User: The target is a MarR family transcriptional regulator from Actinomycetes: MDTDERRLTTKEAAAAAGMTPGGWRSMVSRGSGPLPDGRYDERTPWWYESTVQRFKASRRSRGRPRKAE
The starting antibody Fv is: VH: QVQLVQSGAEVKKPGSSVKVSCKASGGSFSSSHISWVRQAPGQGLEWMGRIDPNYGIANYAQKFQGRVTITADKSTSTAYMELSSLRSEDTAVYYCARLEFDSSTSNFYAAYWGQGTLVTVSS VL: DIQMTQSPSSVSASVGDRVTITCRASQGISNFLAWYQQTPGKAPKLLIYAASSLQSGVPSRFSGSGSGTDFTLTISSLQPEDFATYYCQQSFNAPFTFGPGTKVDIK
Where do they meet?

Advisor: Heavy-chain (HC) loops cover the target's Pro34–Pro36 loop and the helical face around Phe55. Light-chain (LC) loops follow its Asp37–Asp41 strand to Glu42. All structures and effects here are model predictions and may not reflect real binding. Numbering is sequential along each chain, and residues without HC or LC are the target's.

User: Any binding benefit from HC N54T, HC S103G and LC F92Y?

Advisor: No predicted benefit, no harm. HC Thr54 loses the hydrogen bonds to Arg62, while LC Tyr92 adds some to the Tyr40 and Asp41 backbone, perhaps compensating. HC position 103 still only grazes Ser29. The start remains the running best.

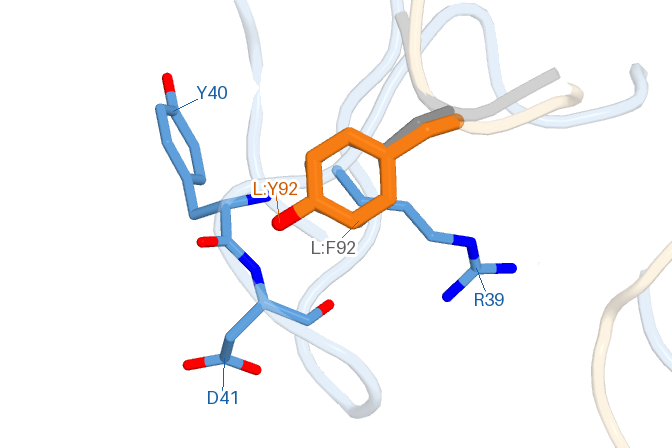
LC F92Y beside Arg39, Tyr40 and Asp41, with the old side chain gray, the new orange and target residues blue. Throughout, dashed lines are the polar contacts of just the one model drawn; only those that persist from model to model count as bonds in the text.

User: Is binding worse or better with HC D52E and F108S?

Advisor: Better, by prediction, and both carry forward. HC Glu52 just reaches Ser32 and Gly33, and HC Ser108 largely gives up phenylalanine's packing on Leu35. HC His33 gains Pro34 packing and a hydrogen bond to Leu35's backbone, so the loop may settle better, though neither change can be credited alone.

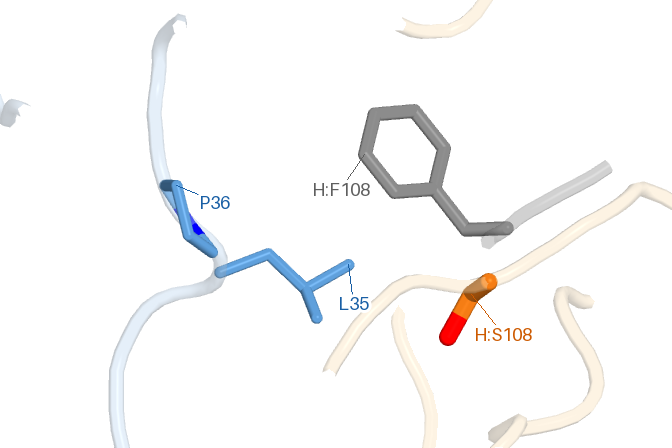
HC F108S near Leu35 and Pro36.

User: How do HC I57V, N59D and S108K change binding?

Advisor: They sharply erode predicted binding, leaving no reliable pose. Previously, HC Ile57 packs against Thr51, Arg54 and Phe55, and HC Asn59 hydrogen-bonds to Thr51. Valine may reach less well and aspartate may repel Asp37, but the cause is unresolved.

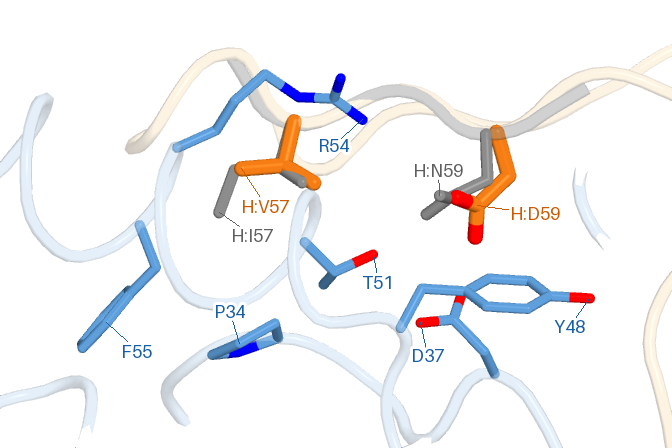
HC I57V and N59D among Asp37, Thr51, Arg54 and Phe55.

User: Which way does HC I57L shift affinity?

Advisor: Downward; predicted affinity drops. Leucine branches differently, keeping Arg54 and Phe55 but trading Thr51 for Pro34. HC His33 loses Pro34 and LC Asn93 loses Gly38, suggesting that the fit shifts.

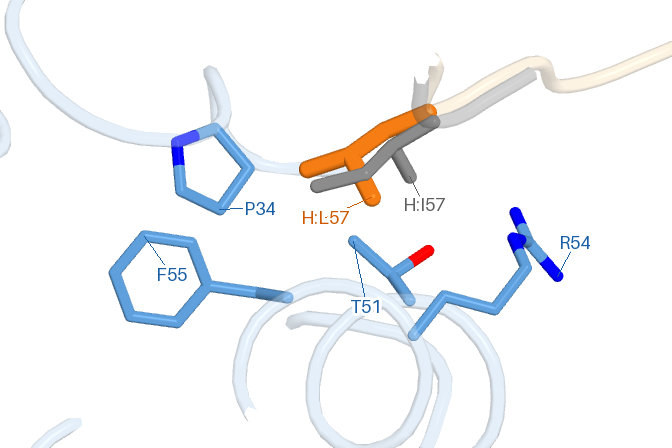
HC I57L among Pro34, Thr51, Arg54 and Phe55.

User: Would the HC T105E, S106L mutant bind better or worse than the running best?

Advisor: About the same, as modelled, so neither change is kept. HC Leu106 adds packing on Val28, Ser29 and Pro36, and both new backbones hydrogen-bond to Arg39. Possibly offsetting this, HC Glu105 sits near the like-charged Glu42, and HC His33 loses Pro34 and its Leu35 hydrogen bond.

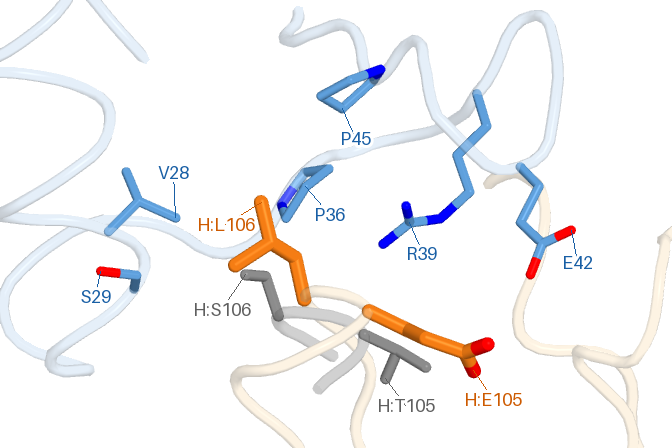
HC S106L and T105E near Val28, Ser29, Pro36, Arg39 and Glu42.

User: Which binds more tightly, the HC R50A, L99M mutant or the running best?

Advisor: The running best, by a wide predicted margin. HC Arg50 forms a salt bridge with Asp37 and hydrogen-bonds to the Leu35 and Pro36 backbone, all lost with alanine. That probably outweighs HC Met99 losing a faint Leu35 contact.

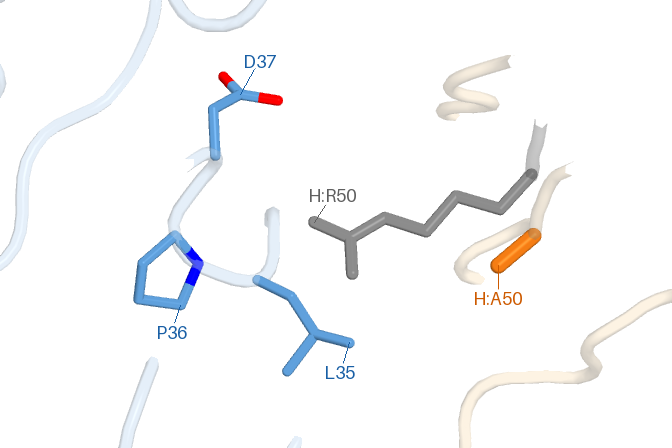
HC R50A facing Leu35, Pro36 and Asp37.

User: Any benefit from HC Y55L, HC T105V and LC F92Y?

Advisor: None; they are a large predicted liability. HC Tyr55 lies against Phe55, Ser58 and Arg62, whereas leucine reaches only Pro34 and Phe55. That is the likeliest cause, since HC Val105 makes no steady contact and LC Tyr92 again adds hydrogen bonds.

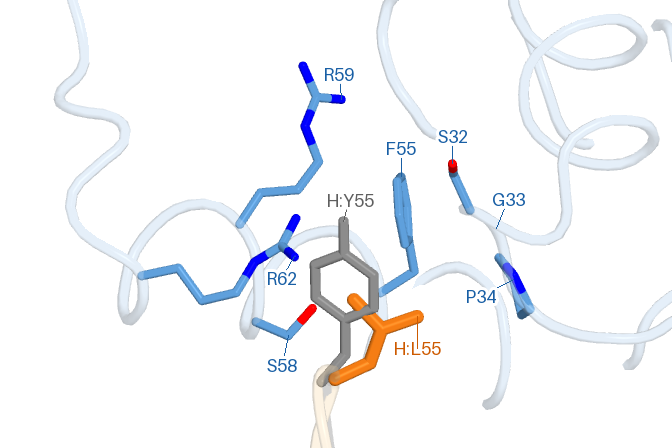
HC Y55L near Pro34, Phe55, Ser58 and Arg62.

User: Is binding worse or better with HC H33Y?

Advisor: Better in the model, and this becomes the running best. Tyrosine keeps histidine's Leu35 packing and backbone hydrogen bond but drops Pro34, and HC Arg50 loses its bond to Leu35. The contacts don't explain the gain, though the larger ring may fit better.

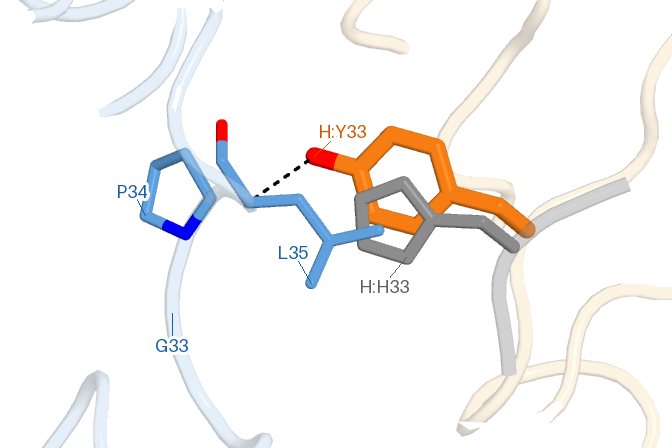
HC H33Y beside Gly33, Pro34 and Leu35.

User: What do HC I57L, HC A58T and LC N93S do to binding?

Advisor: They boost predicted binding, and all three carry forward. HC Leu57 trades Thr51 for Arg54, HC Thr58 loses a backbone bond to Arg54, and LC Ser93 releases Gly38 and Trp46 but keeps Arg39. Elsewhere, HC Asn54 bonds to Arg62, HC Asn59 bonds to Asp37 and LC Phe92 reaches Tyr40. Since HC I57L alone fares worse earlier, its effect probably depends on its surroundings.

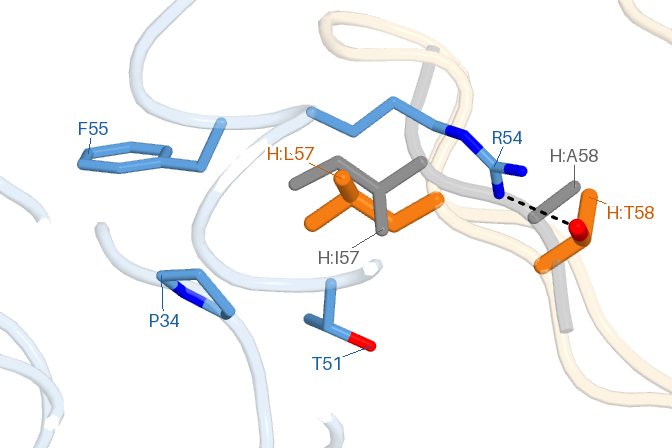
HC I57L and A58T near Pro34, Thr51, Arg54 and Phe55.

User: Which way do HC L57I and F101K shift affinity?

Advisor: Steeply downward, by prediction. HC Ile57 swaps Arg54 back for Thr51. HC Phe101 packs on Ser29, Gly31 and Leu35; lysine keeps Leu35 and bonds to Gly31's backbone but loses Ser29. A flexible, charged chain may replace the ring poorly, though its effect isn't isolated.

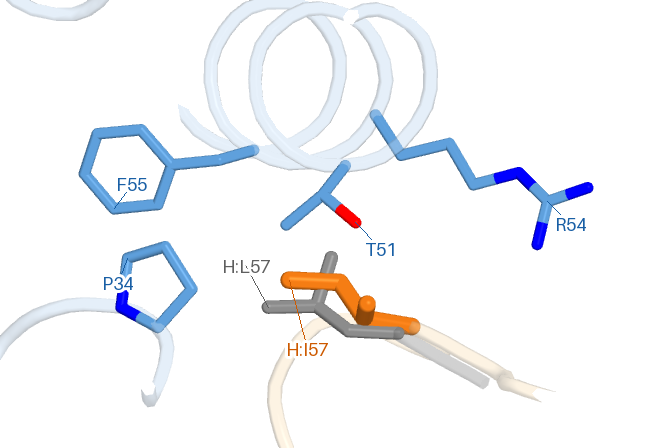
HC L57I among Pro34, Thr51, Arg54 and Phe55.

User: Would HC Y55T with T58V bind better or worse than the running best?

Advisor: Far worse, the model predicts. HC Thr55 keeps Ser58 but loses Phe55, and HC Val58 no longer brushes Arg54. The Asp37 salt bridge and Arg62 hydrogen bond also vanish, so the tyrosine may help position the whole loop.

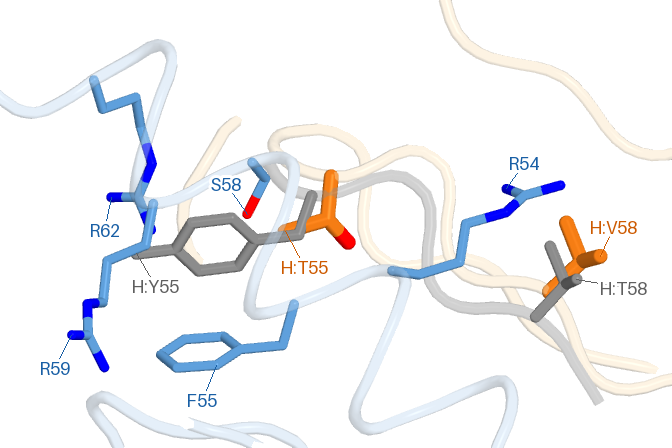
HC Y55T and T58V near Arg54, Phe55 and Ser58.

User: Which binds more tightly, the running best or the mutant with HC S108R, LC F92Q and LC A94N?

Advisor: The running best is predicted far ahead; the mutant has no dependable pose. It removes the LC Phe92 ring from Arg39–Asp41, alters LC Ala94, whose backbone bonds to Asp37, and puts a bulky charge near Leu35. Any of these could be responsible.

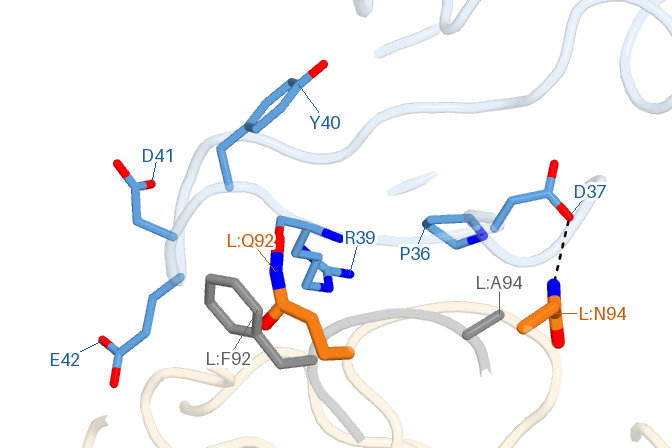
LC F92Q and A94N along Asp37, Arg39, Tyr40 and Asp41.

User: Any benefit from LC S30N?

Advisor: None; it is a major predicted liability. Asparagine keeps serine's Glu42 contact and adds a hydrogen bond, but LC Phe32 loses its packing there. The larger side chain may crowd out its neighbour.

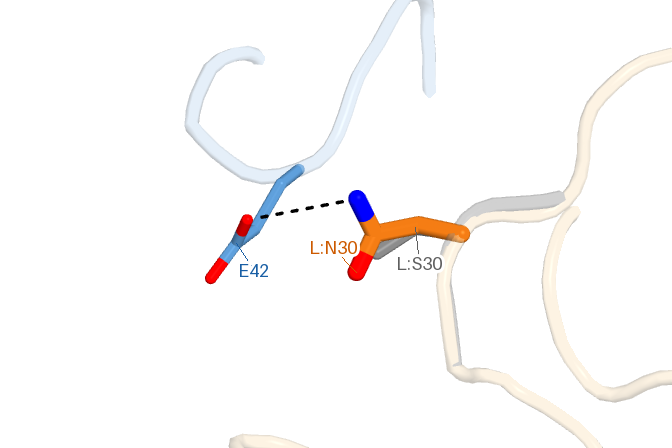
LC S30N beside Glu42.

User: Is binding worse or better with LC P95Y?

Advisor: Much worse, as computed. Proline makes no steady contact, while tyrosine touches Met1 and hydrogen-bonds to Asp37. However, HC Arg50 loses its bonds to Asp37 and Pro36, and HC Asn54 loses Arg62. Tyrosine may compete for Asp37, or proline may be needed to shape the loop.

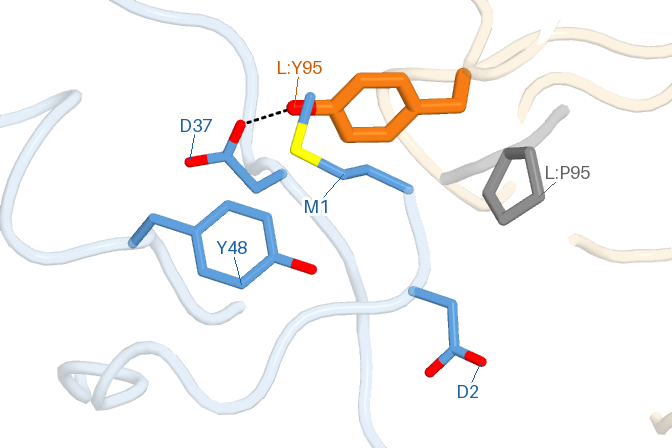
LC P95Y near Met1, Asp2, Asp37 and Tyr48.

User: How do HC Y55S and T58Q change binding?

Advisor: They erode predicted binding. HC Ser55 only skims the helix that tyrosine packs against, and HC Leu57 also loses Phe55. HC Gln58 grazes Arg54 as threonine does, so the missing ring is the likelier cause.

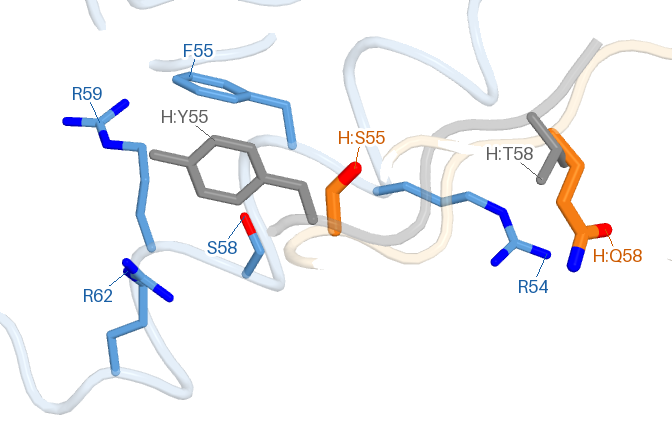
HC Y55S and T58Q near Arg54, Phe55 and Ser58.

User: Which way do HC L99F, LC S30Y and LC F32L shift affinity?

Advisor: Far downward in the model, with no trustworthy pose. Larger rings near Leu35 and Glu42 may crowd the interface, while LC Leu32 removes the ring resting on Arg39 and Glu42. Their effects can't be separated.

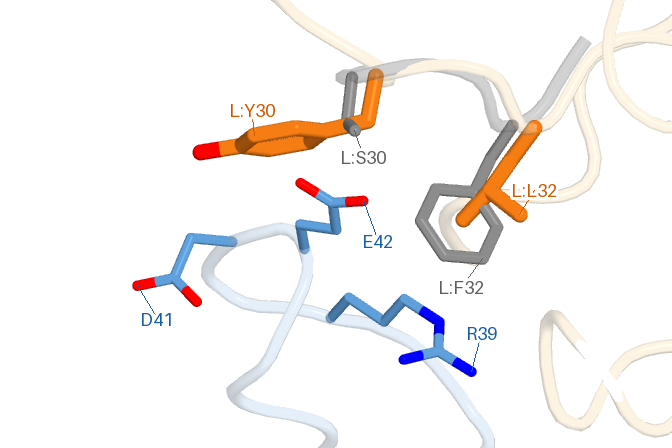
LC S30Y and F32L near Arg39, Asp41 and Glu42.

User: Would HC R50Y, HC Y55W and LC F92L bind better or worse than the running best?

Advisor: Far worse by prediction, and no convincing pose emerges. The mutant removes Asp37's salt-bridge partner, enlarges the ring against Phe55 and takes away the one along Arg39–Asp41, so tryptophan alone can't be judged.

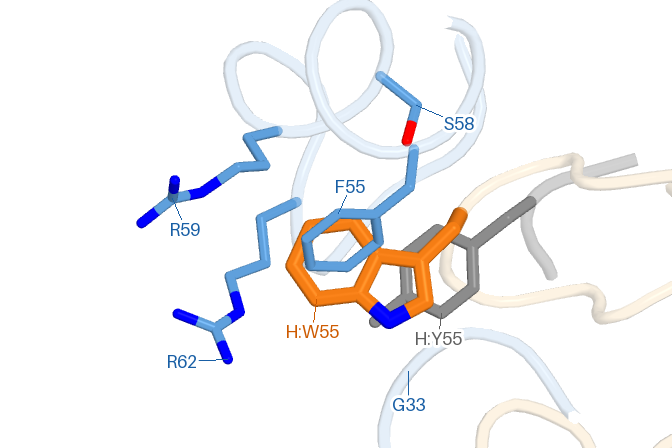
HC Y55W near Phe55, Ser58 and Arg62.

User: Which binds more tightly, HC Y33H or the running best?

Advisor: The running best, by a large computed margin. Histidine keeps both Leu35 interactions and adds Pro34, so the contacts don't explain the drop. Still, swaps in both directions favor tyrosine.

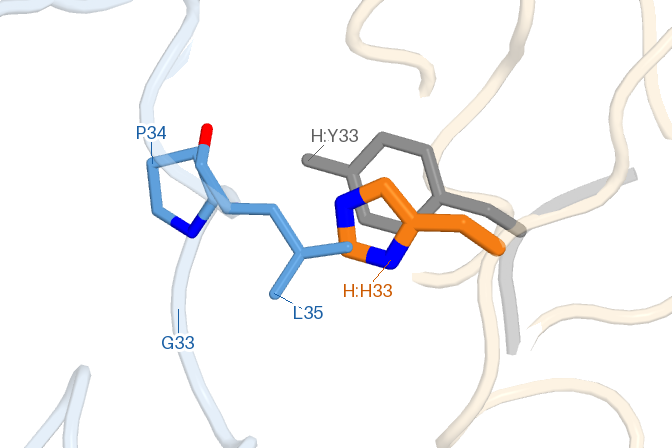
HC Y33H beside Gly33, Pro34 and Leu35.

User: Which design is best overall?

Advisor: The one carrying HC H33Y, D52E, I57L, A58T and F108S with LC N93S. It has a confidently modelled interface and is predicted to bind far better than the start: VH: QVQLVQSGAEVKKPGSSVKVSCKASGGSFSSSYISWVRQAPGQGLEWMGRIEPNYGLTNYAQKFQGRVTITADKSTSTAYMELSSLRSEDTAVYYCARLEFDSSTSNSYAAYWGQGTLVTVSS VL: DIQMTQSPSSVSASVGDRVTITCRASQGISNFLAWYQQTPGKAPKLLIYAASSLQSGVPSRFSGSGSGTDFTLTISSLQPEDFATYYCQQSFSAPFTFGPGTKVDIK

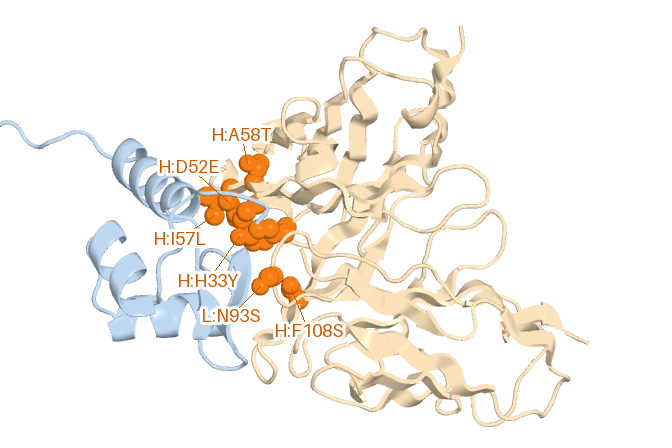
The whole final complex, with the target pale blue, the binder pale orange and side chains differing from the start as orange spheres.

User: What does this target want from a binder?

Advisor: The predictions favor aromatic packing around a charged anchor. HC Arg50 pairs with Asp37, supported by HC Asn59, while HC Tyr33 and Phe101 cover Leu35. The helix suits tyrosine at HC 55 and a branched hydrophobic residue at HC 57, with HC Asn54 bonding to Arg62. The strand and Glu42 suit rings at LC 32 and 92, small residues at LC 30 and 93, and backbone hydrogen bonds from LC 92 and 94.

The clearest things to avoid, each tested singly, are histidine at HC 33, asparagine at LC 30 and tyrosine at LC 95. Combined changes also argue against replacing HC Arg50, shrinking HC Tyr55 or putting a long, positive side chain at HC 108. An extra hydrogen bond is not expected to help if it displaces the contacts already holding the target.